Target, a PhnB-like domain-containing protein from Rhodobacterales: MQPIPYLFFSNTAREAFTYYGEVFGADPEIMEMGDQMPGVDPKTVMHAALKVGDGWIYGSDDPSGTDFSAMAGCNIHVSFPTVDEATRVFNALSDGGEVRMPLEATFWAPAFGAFSDRFGIRWMVSADPAE

Starting design, a 78-residue minibinder: SRLRRRLERERRETLRDMRARVHEYFMVTRLWAEWLREGKISPEEYERFVRDFTEFFIETQRRLRERLERVERALRAL

Predicted starting complex, target first:
């Protein structure tokens, strides 16, 4: 059993999952509202899924309208075997977002950083210790 | 042998994916049911999405089962 993040977006889920698919090297599955529902944006995402390593991230556009709030009190942590991979992912996901902790070595990881991406999702990215 | 170990790994991965898709299906349809009860989506939207996702789920399970049967057939031939 593994926990799976379910992410909510304010009308940006299609763009977000498309981009996460590019960054993580997987094809997202996106279920959109489509053109058959009058008065609703056809690009509204009712469910999306992306396989990330051996796990998943899911998400959708939040139908709450004006009550939508940015992610708080939670981060998605992803780790990579090398500093080069962690650096690539950190730079790609943080582009257009807000870096809270620059990607740097710590006493417990050769690279660690934290940020909010341009879609409002909070991430922590690290590289695995050598050995 | 390397072939046997590869087939056994593929079998385990296929079974894991089949279970994951079952959990996804029930979780997502319950999320949509909650949105319906809260008035965040219409009954027509709910019915359409459940129908479409059910069709997707059935087709996904069919493809994974065919893959599983292929792998199991190959293992029996060893």
């Amino acid at each position: 059993m593994q926990p799976i993040p379910y992410l909510f977006f304010s009308n940006t889920a299609r763009e977000a999952f498309t981009y996460y698919g590019e960054v993580f090297g997987a094809d997202p599955e996106i279920m959109e509202m489509g053109d058959q529902m009058p008065g609703v944006d056809p690009k509204t995402v009712m469910h999306a899924a992306l396989k990330v390593g051996d796990g998943w991230i899911y998400g959708s556009d939040d139908p709450s309208g004006t009550d939508f709030s940015a992610m708080a009190g939670c981060n998605i942590h992803v780790s990579f075997p090398t500093v080069d991979e962690a650096t690539r992912v950190f730079n790609a996901l943080s582009d257009g977002g807000e870096v809270r902790m620059p990607l740097e070595a710590t006493f417990w990881a050769p690279a660690f950083g934290a940020f909010s991406d341009r879609f409002g999702i909070r991430w922590m990215v690290s590289a695995d210790p050598a050995e | 042998s390397r072939l046997r170990r590869r087939l056994e790994r593929e079998r385990r991965e296929t079974l894991r994916d089949m279970r994951a898709r079952v959990h996804e299906y029930f979780m997502v349809t319950r999320l949509w049911a909650e949105w319906l009860r809260e008035g965040k989506i219409s009954p027509e939207e709910y019915e359409r999405f459940v129908r479409d996702f059910t069709e997707f789920f059935i087709e996904t399970q069919r493809r994974l089962r065919e893959r599983l049967e292929r792998v199991e057939r190959a293992l029996r031939a060893l």

The site covered target strands carrying Y6, F8, E29, M31, M46, H47, K51, W56 and Y58, and loops carrying M33, Q36, M37 and P63. The binder met it with two helices and their connecting loop. All structures and binding effects here, however plausible, were computed rather than measured. Each variant was compared with its parent, the best design up to that point, and all substitutions were in the binder.

E24F replaced a helix 1 glutamate that hydrogen-bonded to target H47, lay against Y58 and sat near the like-charged E29. Predicted affinity fell sharply, and the variant could not be placed reliably on the target. Removing a possible repulsion apparently did not make up for losing the hydrogen bond and adding a bulky ring.

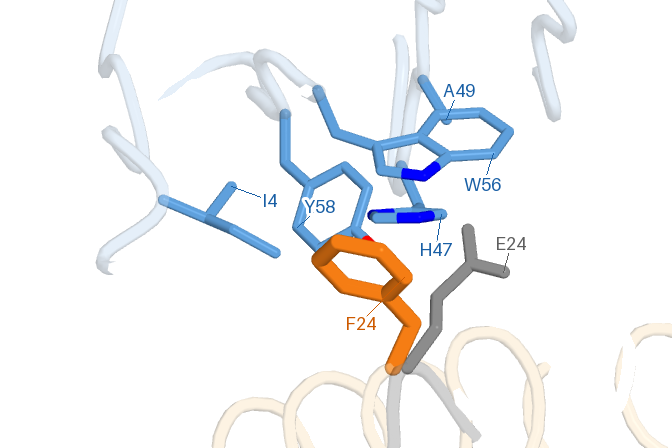
E24F laid onto the parent's pose near target H47, W56 and Y58, with the old side chain gray, the new one orange and target residues blue. Here and below, any dashes link polar atoms that lie close in one sampled model; the discussion ignores those that don't recur across predictions.

R21L and F53L came together. On helix 1, R21 formed a salt bridge with target E29 and rested on W56; on helix 2, F53 covered target M31 and H47. In predicted binding, the pair was a large step backward, with no dependable pose. Leucine cannot form a salt bridge, which offered one explanation, but the two effects could not be separated.

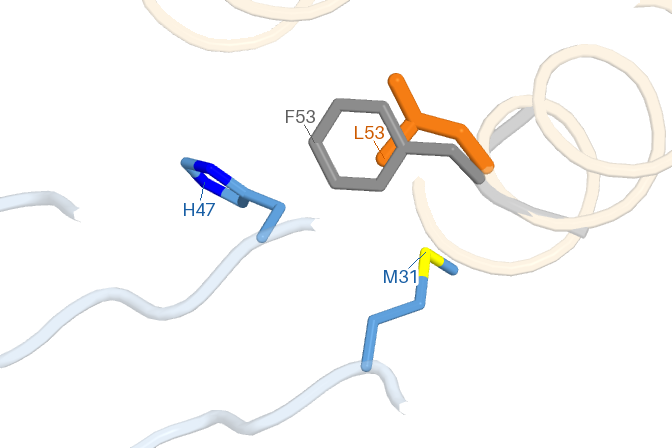
F53L laid onto the parent's pose beside target M31 and H47.

E44P and E45R changed neighbors in helix 2, where E44 grazed target M37 and E45 lay against M33 and M37. Modelled binding came out far weaker than the parent's, and the binder's position became uncertain. Proline may have disturbed the helix, or the charge reversal may have been unfavorable; neither was tested alone.

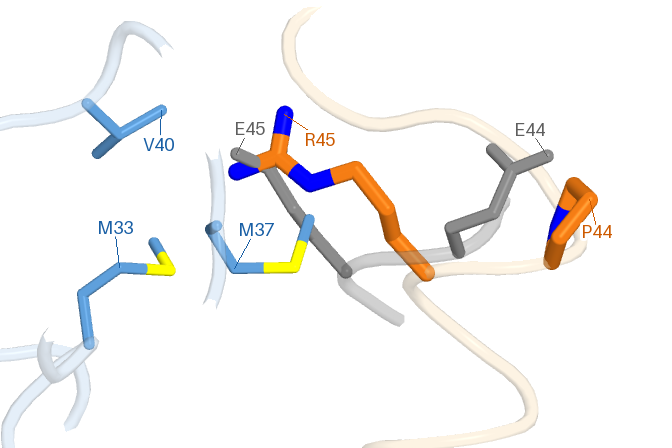
E44P and E45R laid onto the parent's pose near target M33, M37 and V40.

R21P altered only the arginine that reached target E29 and W56. Predicted affinity dropped steeply, and no convincing complex emerged. Like leucine, proline gave up the salt bridge, and in mid-helix it probably also distorted the backbone.

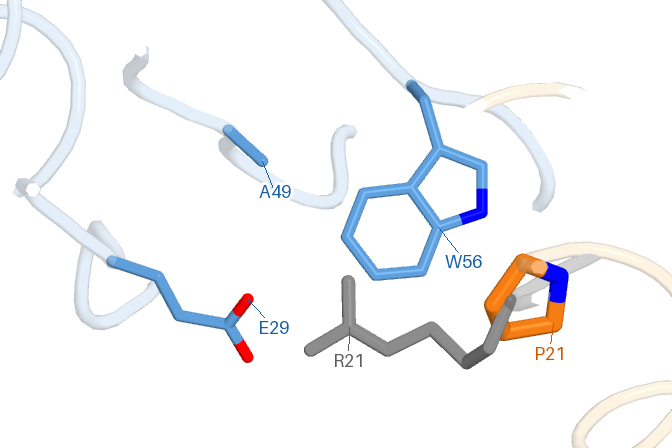
R21P laid onto the parent's pose near target E29, A49 and W56.

E24D kept the charge of the glutamate contacting target H47 and Y58 but shortened it by one carbon. For predicted binding, this was a major setback, again without a reliable pose. Charge alone seemed insufficient: the carboxylate probably needed glutamate's length to reach H47.

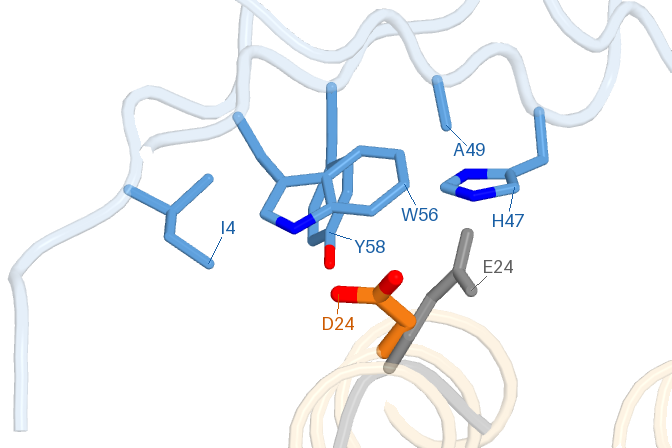
E24D laid onto the parent's pose near target H47, W56 and Y58.

W32Q replaced a helix 1 tryptophan that sat on target M31 and M46 and hydrogen-bonded to the M46 backbone. Computed binding came out much weaker, with no settled placement. Glutamine can still donate a hydrogen bond, so the likelier loss was the broad ring against the methionines. The starting design remained the parent.

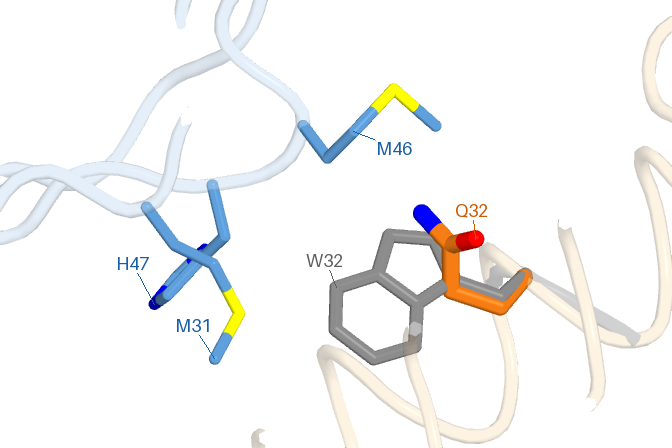
W32Q laid onto the parent's pose beside target M31, M46 and H47.

F49R and D52I both lay in helix 2. F49 contacted target M31, E32, M33 and M46, while D52 only brushed M31. Predicted affinity went up, and this variant became the parent. R49 kept M33 and M46, and I52 settled against M46. Elsewhere, binder R48 gained target M37 and binder F56 gained M31, while binder W32 lost M31 and its backbone hydrogen bond, and binder W35 lost M46. Trading a carboxylate for a hydrocarbon beside methionines may have helped, but with the patch rearranged, neither substitution could be credited alone.

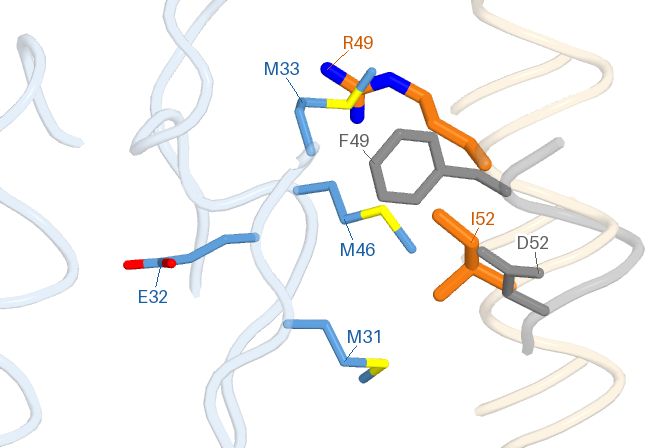
F49R and D52I beside target M31, E32, M33 and M46.

R48Y replaced a helix 2 arginine that lay along target M33 and M37 and hydrogen-bonded to Q36 and the M33 backbone. In predicted binding, it was an improvement on the parent and was carried forward. Y48 kept the backbone hydrogen bond and packed against M33, Q36 and M37, giving up the hydrogen bond to Q36. An aromatic ring probably suited this methionine-rich loop better than a flexible, charged chain.

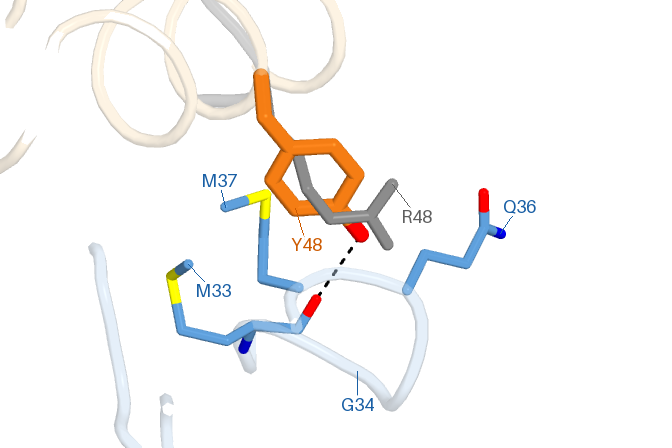
R48Y beside target M33, G34, Q36 and M37.

D17E lengthened a helix 1 aspartate that formed a salt bridge with target K51. Modelled binding came out about equal to the parent's, and the substitution was not kept. E17 lost the bridge and leaned on target W56 instead. Either the new contact offset the loss, or the bridge had contributed little.

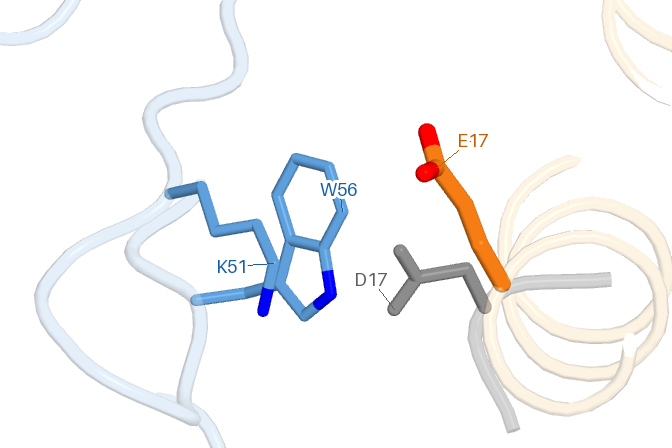
D17E near target K51 and W56.

F53V shrank the ring that covered target M31 and H47. Predicted affinity stayed level, and the parent was retained. V53 still reached M31 but not H47, and binder R49 lost target M33. A small hydrophobic side chain seemed sufficient here. That pointed toward R21L as the cause of the earlier R21L/F53L decline, although the parent had since changed.

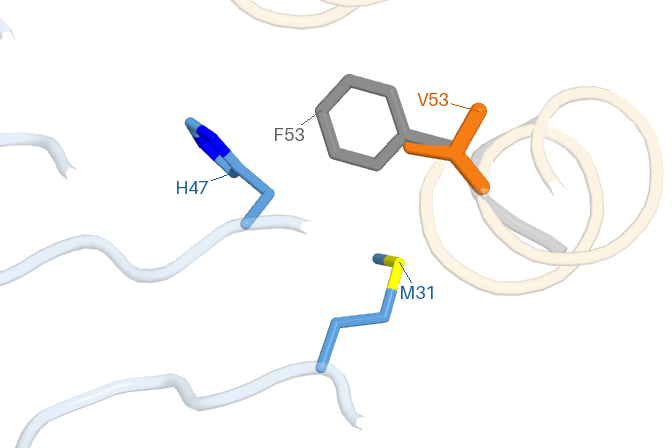
F53V beside target M31 and H47.

R9K exchanged basic residues at a helix 1 position with no lasting target contact. In predicted binding, it was neither a gain nor a loss, and it was not adopted. K9 made no stable contact either, so a conservative swap there presumably had little to affect.

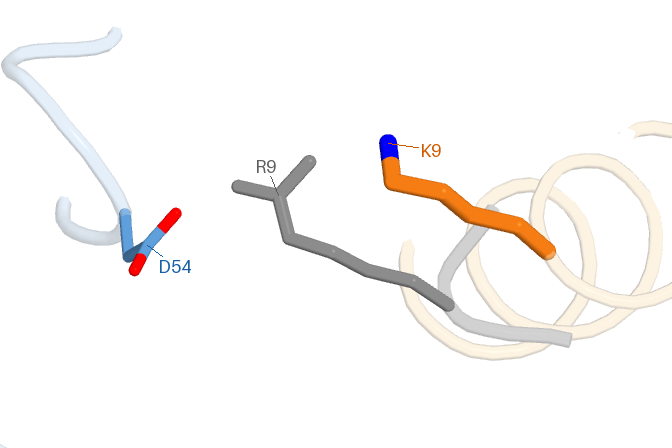
R9K with target D54.

I52A trimmed the isoleucine resting on target M46. Computed binding came out much like the parent's, and I52 stayed. A52 only skimmed M31 and M46, so isoleucine's packing appeared dispensable. The F49R/D52I gain may instead have come from removing the aspartate, from R49, or from both.

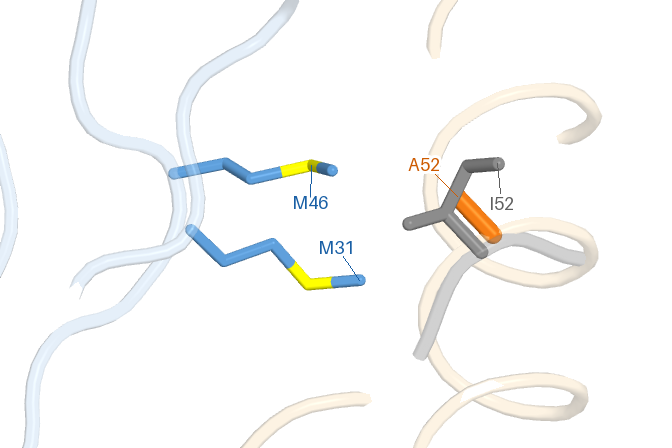
I52A beside target M31 and M46.

H23D put a negative charge at a helix 1 position that had no consistent contact with the target. Predicted affinity rose, and the variant became the parent. D23 made no steady contact either, although binder A20, about a turn away, now met target W56. A small shift of the helix was possible, but the contacts did not clearly explain the gain.

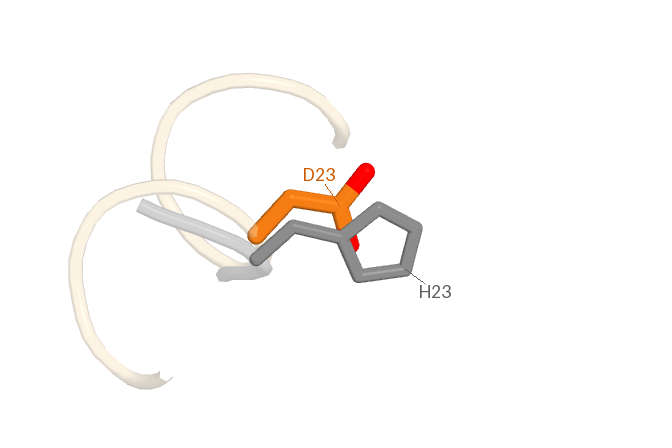
H23D, with no target residue close enough to be drawn.

A20D and E45V changed the alanine against target W56 and the glutamate against target M33. For predicted binding, the pair was neither an advance nor a setback, and the parent stood. D20 kept its contact with W56 and added a hydrogen bond to it, while V45 made only glancing contact with M33, M37 and V40. The effects may have cancelled, or both may have been small.

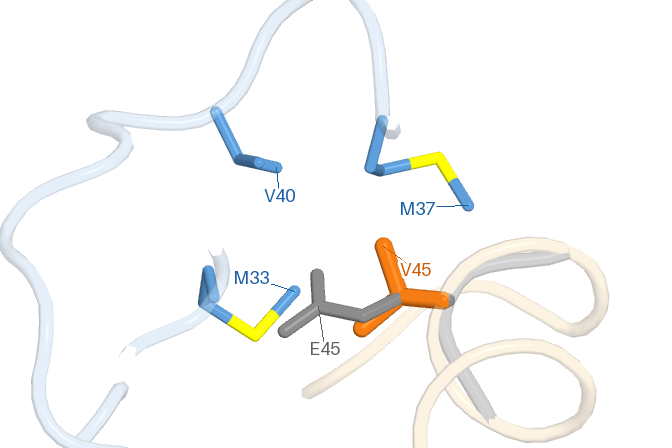
E45V near target M33, M37 and V40.

E45D and Y48F shortened the glutamate on target M33 and removed the hydroxyl from the tyrosine that contacted M33, Q36 and M37 and hydrogen-bonded to the M33 backbone. Modelled binding came out about the same, and neither was kept. D45 was at the fringe of M33, M37 and V40. F48 lost the hydrogen bond but kept the packing and added target M46, which binder I52 no longer reached. This suggested that the ring at position 48 mattered more than its hydroxyl.

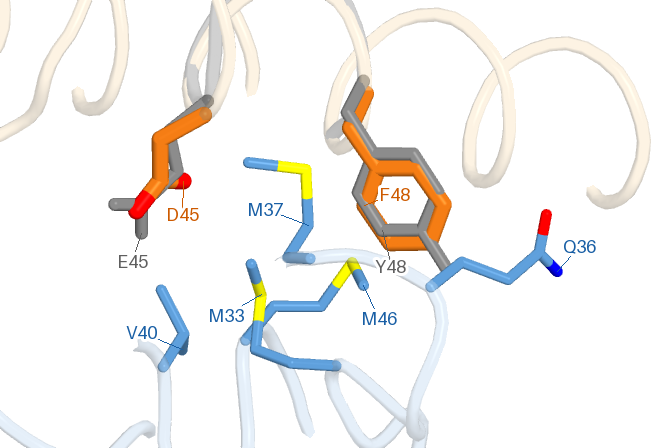
E45D and Y48F near target M33, Q36, M37 and M46.

K40R and F53E replaced a loop lysine that lightly touched target P63 and S64 and the phenylalanine over target M31 and H47. Predicted affinity fell heavily, leaving no trustworthy pose. Since valine had been tolerated at position 53, a charge against M31 was a likelier cause than the missing ring, though K40R could not be excluded.

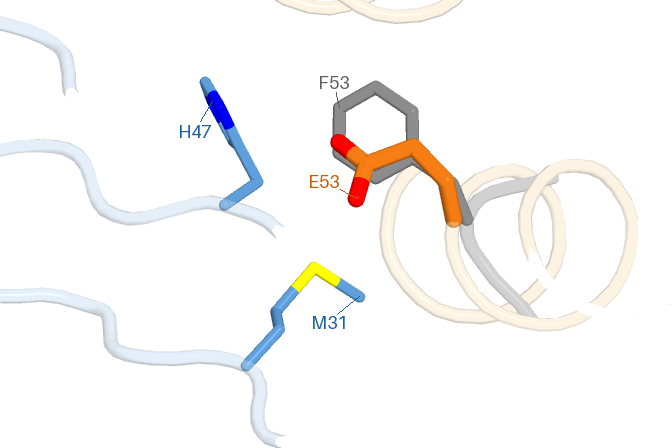
F53E laid onto the parent's pose beside target M31 and H47.

E24Y replaced the glutamate that, in this parent, hydrogen-bonded to target H47 and lay against both H47 and Y58. In predicted binding, it was a long step back, and the complex could not be modelled with confidence. Tyrosine's hydroxyl can form hydrogen bonds, but at the end of a rigid ring it probably could not stand in for the carboxylate.

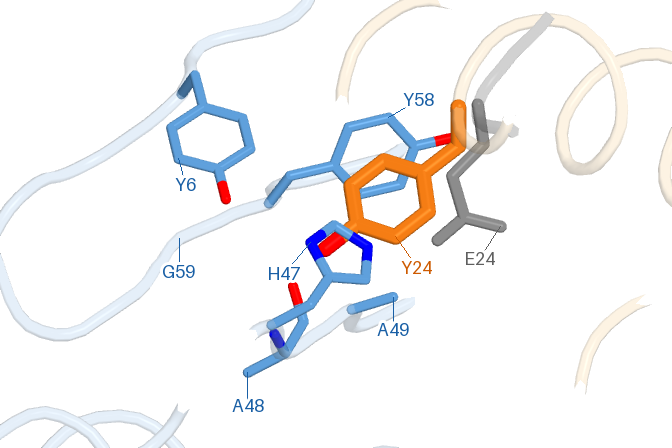
E24Y laid onto the parent's pose near target Y6, H47 and Y58.

E24W put a still larger ring in place of the same glutamate against target H47 and Y58. Computed binding came out far weaker than the parent's, with no well-defined pose. Together with the phenylalanine, aspartate and tyrosine variants, this suggested that the spot required both glutamate's reach and its polar end.

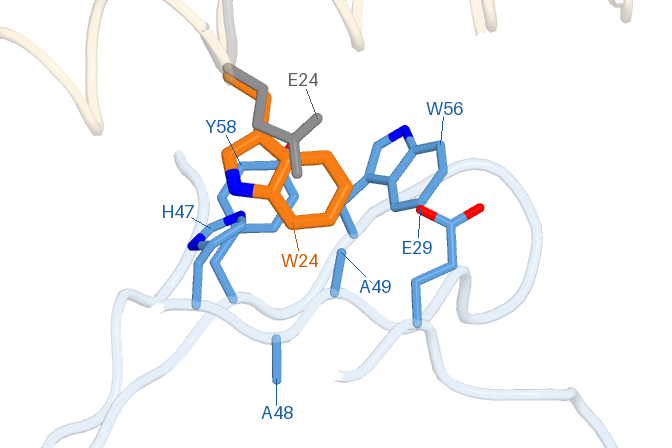
E24W laid onto the parent's pose near target E29, H47, W56 and Y58.

The best design carried H23D, R48Y, F49R and D52I. It was predicted to bind far better than the starting design, with a confidently modelled interface.

Final sequence: SRLRRRLERERRETLRDMRARVDEYFMVTRLWAEWLREGKISPEEYEYRVRIFTEFFIETQRRLRERLERVERALRAL

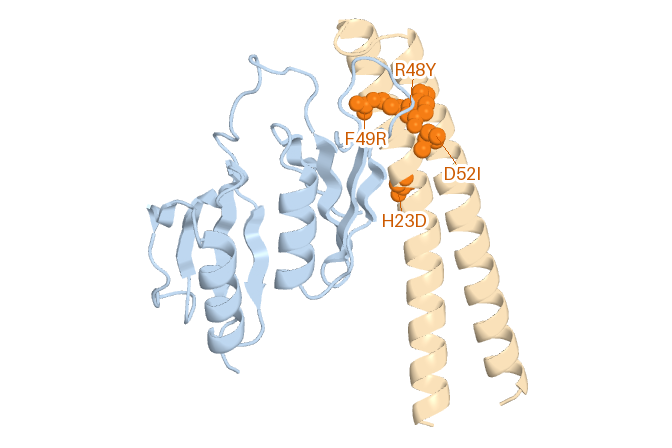
The final complex, with the target pale blue, the binder pale orange and the side chains that differ from the start as orange spheres.

On helix 1, the predictions favored glutamate at position 24 against target H47 and Y58, arginine at 21 against target E29 and W56, and tryptophan at 32 against target M46. Aspartate at 23 was also favored, for unclear reasons. Binder M27, V28, L31 and W35 supplied nonpolar packing against target Y6, F8, H47 and P63, but were never varied.

On helix 2, the predictions favored covering the target's methionines M31, M33, M37 and M46. That meant an aromatic ring at binder position 48, arginine at 49 paired with a nonpolar residue at 52, and a hydrophobic side chain at 53, which did not have to be large. Positions 9, 17, 20 and 45 accepted modest changes.

The predictions argued against shortening E24 or replacing it with a ring, giving up R21, and exchanging W32 for a smaller polar residue. Proline in either helix and a charge at 53 also looked best avoided, although the evidence at positions 44 and 53 came only from paired substitutions.